Q: Which surface of the target does this nanobody cover?

A: Mainly the beta-sheet face of bacterial small ribosomal subunit protein bS6, along with neighbouring loops.

Q: Here is the target: MRKFETLLLLSPELSPDAREALLVKLVSIIEKNKGQFTVNHWGMRDLAYPVQKHMRGYYVLLEYTTYPNIIEELERIIRITNGIFKFMTIKLEEHIEEKQLEEVV

And the starting nanobody: QVQLQESGGGLVQAGGSLRLSCTTSGFTKEIKVLSWFRQAPGEEREFVGRIYLGLGETRYADSVKGRFTISRDNAKNTFYLQMNSLKTEDTAVYYCAAQVNPDFPYYWGQGTQVTVSS

The predicted pose of the binder on its target:
Amino acid sequence: MRKFETLLLLSPELSPDAREALLVKLVSIIEKNKGQFTVNHWGMRDLAYPVQKHMRGYYVLLEYTTYPNIIEELERIIRITNGIFKFMTIKLEEHIEEKQLEEVV
Amino acid sequence: QVQLQESGGGLVQAGGSLRLSCTTSGFTKEIKVLSWFRQAPGEEREFVGRIYLGLGETRYADSVKGRFTISRDNAKNTFYLQMNSLKTEDTAVYYCAAQVNPDFPYYWGQGTQVTVSS
């Protein structure tokens, strides 16, 4: 498994219950594939520019472990989910040292 | 040819400030994320902070929140790490790293040494 994070920008019009239901759907993909996750609510923030005609949005950071091939499915679901305006997934770099350690050894 | 180059490291007294720069060149795809990491001798590399360029947001490690700030100068293809209220435990080699796609490994700079004396 590898570590990832996905930063989500959610519609400010989603109710807390609608946000929770949306997030449960996403993390269920991670859980089904034996991953661990943490949901970090950054909350409602003012945007520097309009996104889908809104000047505010609700940010959530998902931190999780999964297999790299599961990312394609997770992002596919994100793209078809109403209320997700933008997202960005990154692979967390766990170690640079393996290449450097091999050179030293 | 993709390159990241850190600069601005040096020796500074505790409580002082220092600004690191990360100059990017040779990218044919847009950078999605620019991150700062640090590594002290004998320690694992530690996340410092990250800027999500498409979303306009930043994230910082708890150990540096309120003291460090990431910014960008688009005209110079340069990212900055402003480090204030420096502590001796901030002594490390600082690296910038860019990711253009989540399926790709990070592109890394060679690092710049920051030394904080008491």

How should I read the comparisons?

A: Structures and changes in binding are all predicted, not measured. Each variant is made from the running best and compared with it. Numbering is sequential along each chain, not an antibody scheme.

Q: What is your verdict on binder edit K32->Y: a help, a hindrance, or neither?

A: A predicted hindrance. In CDR1, K32 rests against target M88. With tyrosine, the binder has no reliable placement, so contacts cannot explain the loss.

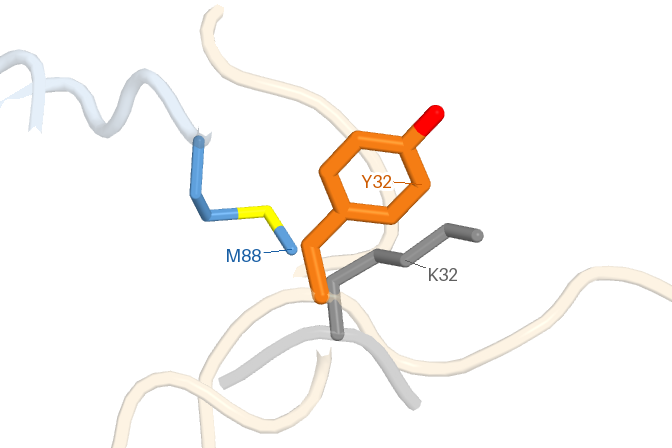
K32->Y beside target M88, with the old side chain gray, the new one orange and target residues blue. Throughout, dashed lines are the polar contacts of just the one model drawn; some don't hold up in repeat predictions, and the text doesn't count them.

Q: Rate Q99->W: helps, hurts, or neutral?

A: It hurts predicted binding badly. Q99, in CDR3, touches target I90 and hydrogen-bonds to the backbone of target K91. The variant's pose is uncertain; a bulky indole may be unable to reproduce that bond.

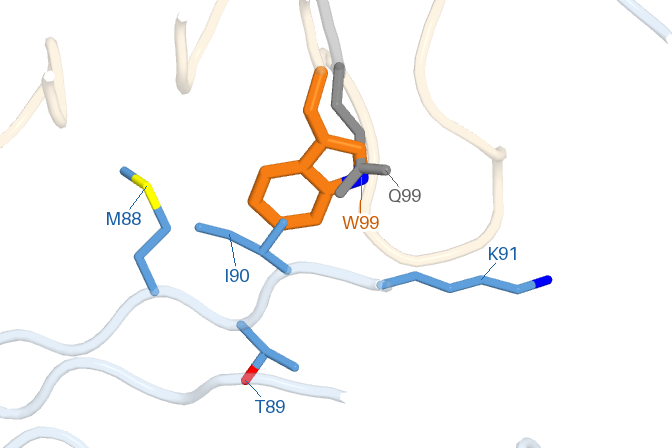
Q99->W near target M88, T89, I90 and K91.

Q: Is the G54->Y variant worse than the running best?

A: Yes, it is predicted to be worse. The backbone of G54, in CDR2, hydrogen-bonds to target Y49. Tyrosine leaves the docking unresolved, perhaps because this loop needs glycine's small size or flexibility.

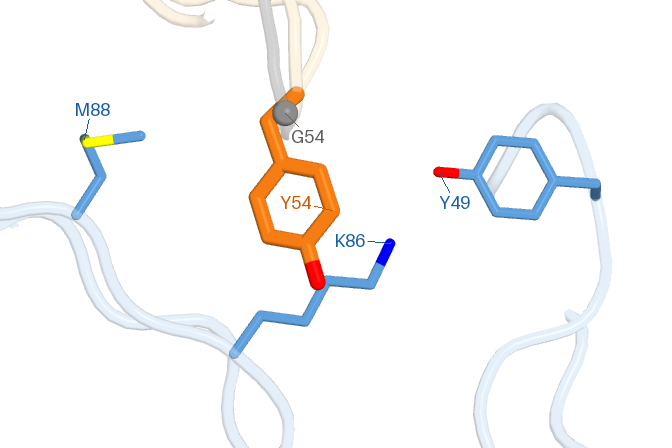
G54->Y near target Y49, K86 and M88.

Q: Before I order Y52->G, does it hurt binding?

A: Yes, modelled binding suffers greatly. Y52, in CDR2, hydrogen-bonds to target E5 and lies against target L7 and M88. Glycine removes both hydroxyl and ring, and no dependable pose emerges. The start remains the running best.

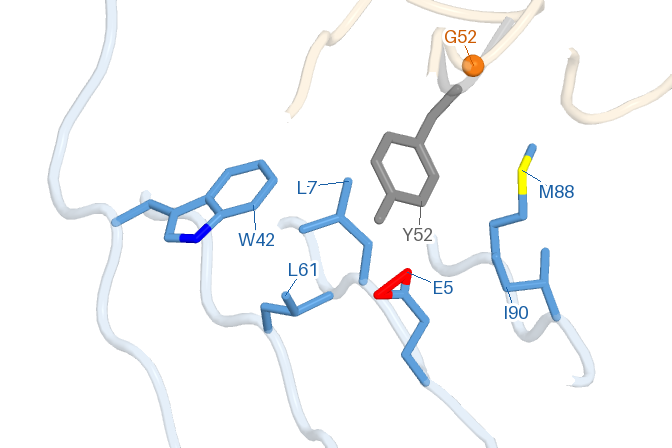
Y52->G, laid onto the earlier pose, with target E5, L7, M88 and I90.

Q: Is G56->Q a help, a hindrance, or neither?

A: A large predicted help. G56, in CDR2, makes no lasting contact, whereas glutamine reaches target L47 and Y49 and hydrogen-bonds to the backbone of target A48 and Y49. Binder G54 also gains a backbone bond to target K86, and binder L55 now meets target F87 and M88. The amide plausibly anchors CDR2 to the target's loop. Q56 joins the running best.

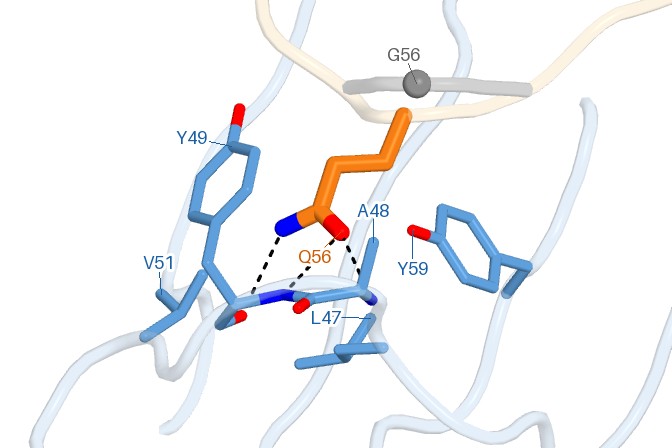
G56->Q with target L47, A48 and Y49.

Q: How do you rate Y52->F together with Q99->L?

A: They hurt severely in the prediction. Phenylalanine lacks the hydroxyl that bonds to target E5, and leucine lacks the amide that bonds to target K91's backbone. Either loss could matter, but the edits come together and the pose is unreliable.

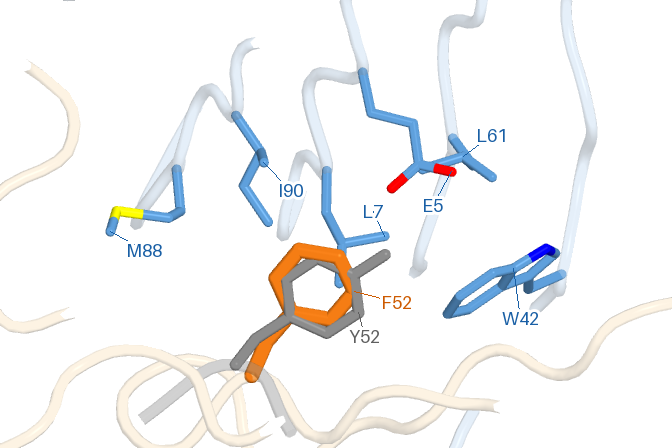
Y52->F with target E5, L7, M88 and I90.

Q: Is the Y52->S variant worse than the running best?

A: Yes, far worse in computed binding, with no settled pose. Serine keeps a hydroxyl but is probably too short to reach target E5 or cover target L7 and M88.

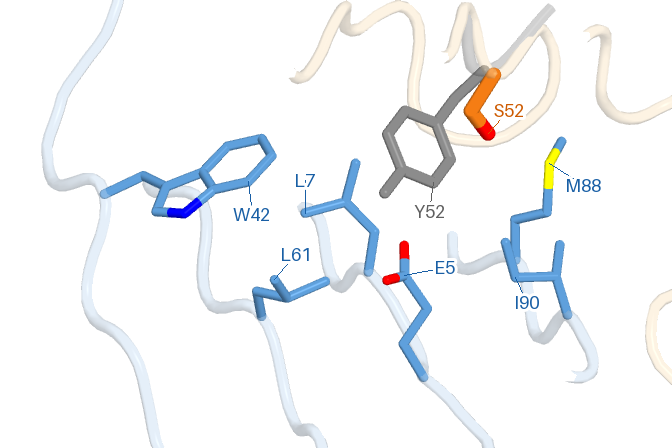
Y52->S, overlaid on the earlier pose, with target E5, L7 and M88.

Q: Before Y52->M with Y107->L goes on the order sheet, does the pair hurt?

A: Yes, predicted binding falls sharply, and the placement is uncertain. Methionine is hydrophobic but cannot replace tyrosine's hydrogen bond to target E5. Y107, in CDR3, has no consistent target contact, though changing it could still disturb the loop.

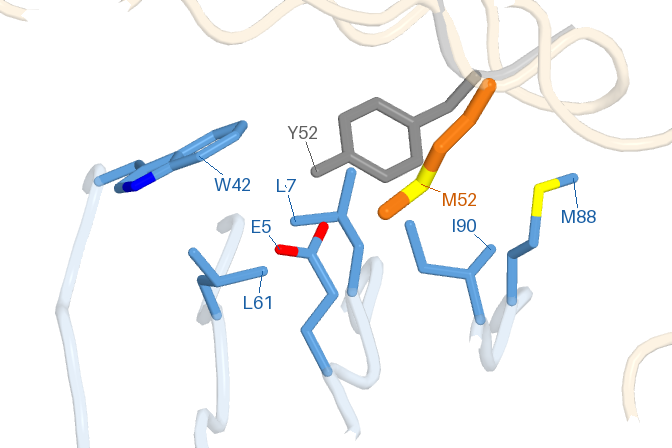
Y52->M, superposed on the earlier pose, with target E5, L7 and M88.

Q: Your verdict on L55->Y with Y106->A?

A: A major predicted hindrance. Tyrosine at CDR2 position 55 keeps leucine's packing against target L7, K86, F87 and M88, but trades a backbone bond to target Y59 for bonds to the backbone of target F87 and M88. In CDR3, alanine loses Y106's bond to target K91 and only grazes target E93. The binder shifts, gaining some contacts while its Q56 loses target L47 and the bond to target A48. Neither edit can be blamed alone.

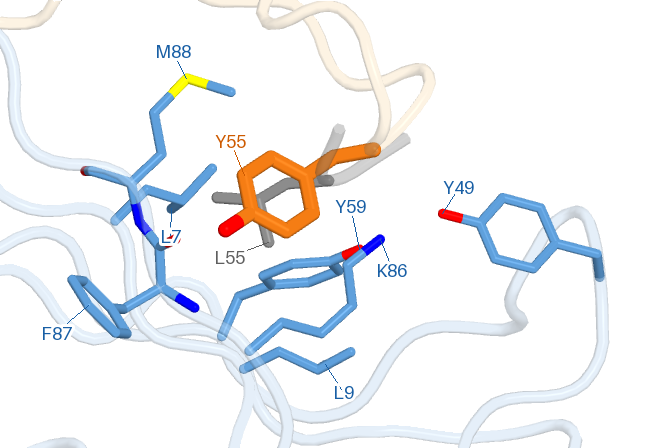
L55->Y among target L7, Y59, K86, F87 and M88.

Q: Rate P102->Y: helps, hurts, or neutral?

A: It helps predicted binding. Tyrosine keeps this CDR3 proline's contacts with target T89 and I90 and extends to I71 on a target helix. The added hydrophobic coverage seems to outweigh binder V33 losing target M88. Y102 is carried forward with Q56.

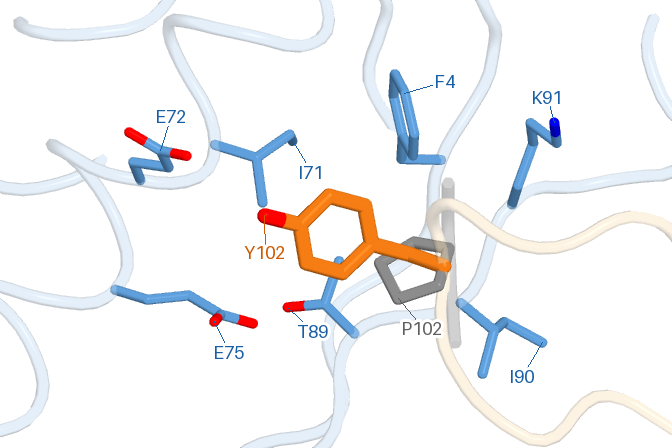
P102->Y with target I71, E75, T89 and I90.

Q: Is the Q56->G variant worse than this running best?

A: Yes, it is expected to bind less well. Glycine gives up the packing and backbone bonds along target L47 to Y49. Binder Y52 and L55 also lose some packing, supporting the idea that glutamine steadies its neighbours.

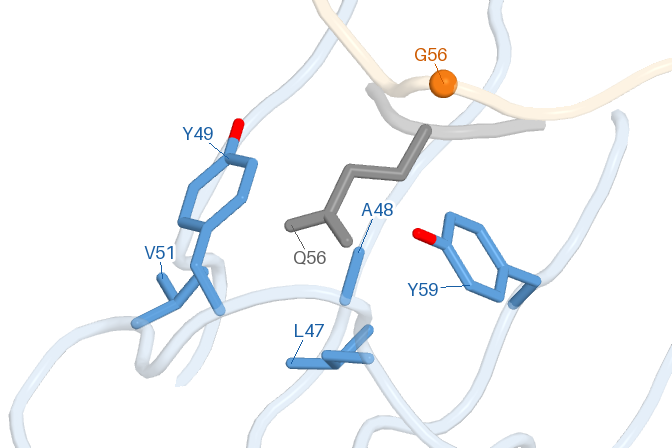
Q56->G beside target L47, A48 and Y49.

Q: Before I order L55->F with Q99->T, does binding suffer?

A: Yes, according to the prediction. Phenylalanine adds packing against target L9 and Y59 but loses the backbone bond to the latter. Threonine still touches target I90 without bonding to target K91. Binder Q56 loses both its hydrogen bonds too, although binder G54 gains one to target Y49. The extra packing apparently cannot compensate, but each edit's share is unknown.

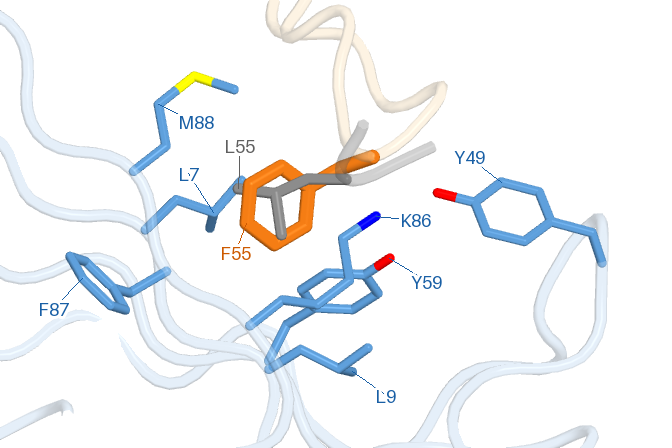
L55->F among target L7, L9, Y59, F87 and M88.

Q: On the current running best, is Q99->W a help, a hindrance, or neither?

A: A large predicted hindrance again. This time tryptophan settles against target T89 and I90, without the bond to target K91. Binder Y102 gains a hydrogen bond to target E75 but leaves target I90, which suggests crowding by the indole.

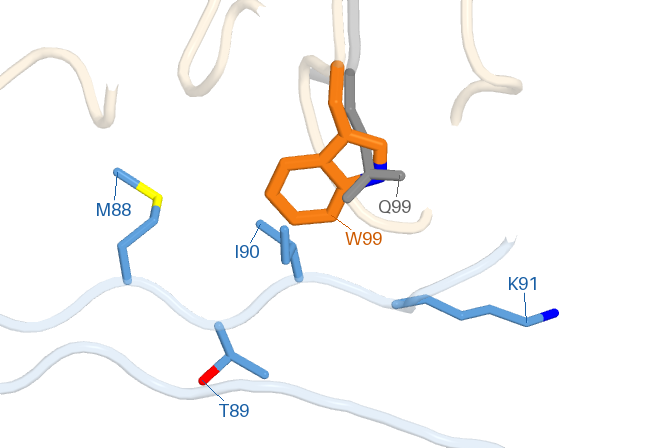
Q99->W alongside target T89, I90 and K91.

Q: How do you rate R50->L with Y52->F?

A: They hurt modelled binding heavily, leaving no trustworthy pose. R50, in CDR2, forms a salt bridge with target E5 and touches target I90. Together the edits remove two polar partners of that glutamate, possibly stranding its charge among hydrophobic groups.

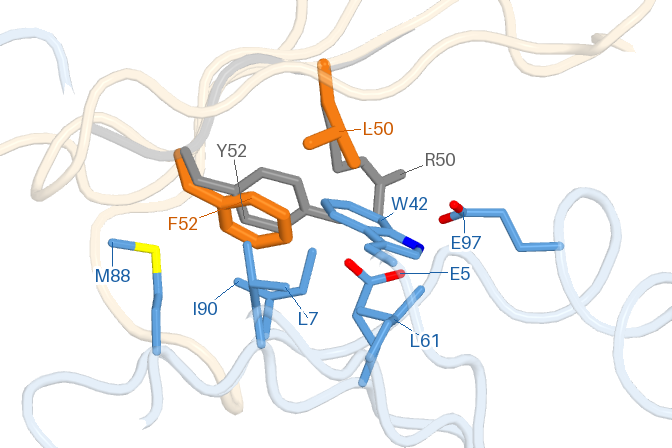
R50->L and Y52->F, laid onto the earlier pose, with target E5, L7, M88 and I90.

Q: Is the Y106->R variant worse than the running best?

A: Yes, it is predicted to be far worse. Arginine preserves the bond to target K91's backbone, but packing against target E93 disappears, both here and at binder framework residue W108. The ring appears to supply something that a positive charge cannot, even beside a glutamate.

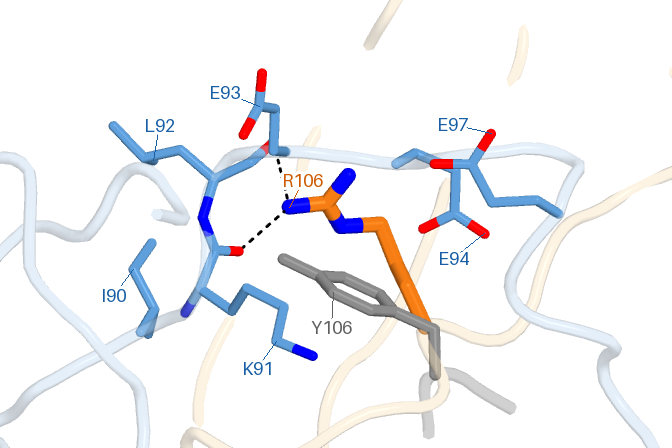
Y106->R with target K91, L92 and E93.

Q: Before I order V33->S with E57->M, does the pair hurt?

A: No, it actually helps predicted binding. In CDR1, valine's packing against target I90 gives way to serine's faint contact with target M88 and I90, while binder Y52 picks up target I90. In CDR2, methionine gives up the salt bridge to target R45, keeps target W42 and Y59, and adds target L7. That patch may prefer a nonpolar partner, though neither edit is isolated. Both are kept.

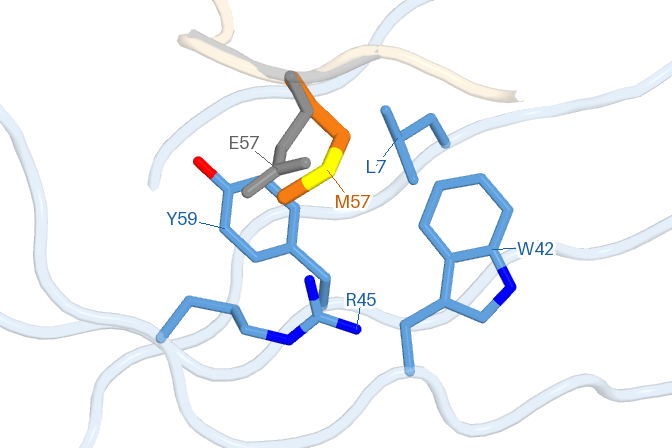
E57->M with target L7, W42, R45 and Y59.

Q: Which design is best overall?

A: The one carrying V33->S, G56->Q, E57->M and P102->Y. It is predicted to bind far better than the start, with a confidently modelled interface.

Its sequence is: QVQLQESGGGLVQAGGSLRLSCTTSGFTKEIKSLSWFRQAPGEEREFVGRIYLGLQMTRYADSVKGRFTISRDNAKNTFYLQMNSLKTEDTAVYYCAAQVNYDFPYYWGQGTQVTVSS

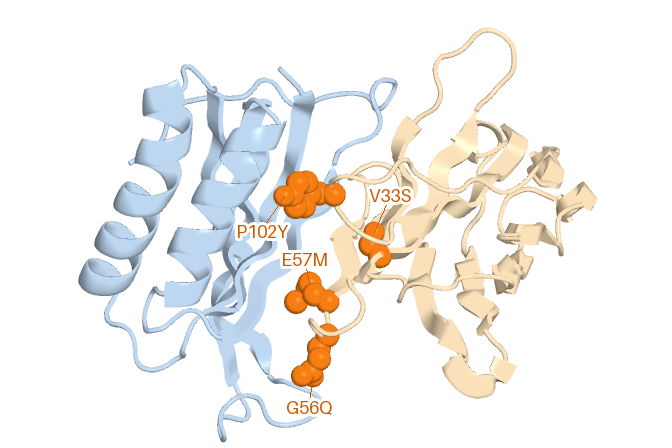
The final complex, with the target pale blue, the binder pale orange and side chains that differ from the start as orange spheres.

Q: What does this target want from a binder?

A: The predictions favor hydrophobic coverage of the sheet, held by well-placed polar groups. In CDR2, that means tyrosine at 52, offering a ring to target L7 and M88 and a hydroxyl to target E5, which also pairs with binder R50 and R59. They favor glycine at 54 and glutamine at 56 for the target's loop backbone. Binder L55 and M57 cover nonpolar surface, though the evidence for them, as for S33, comes from paired edits.

In CDR3, the predictions favor glutamine at 99 and tyrosine at 106, both bonding to target K91's backbone, and tyrosine at 102 reaching the helix. They argue against tyrosine at 32 or 54, tryptophan at 99, small residues at 52 and arginine at 106.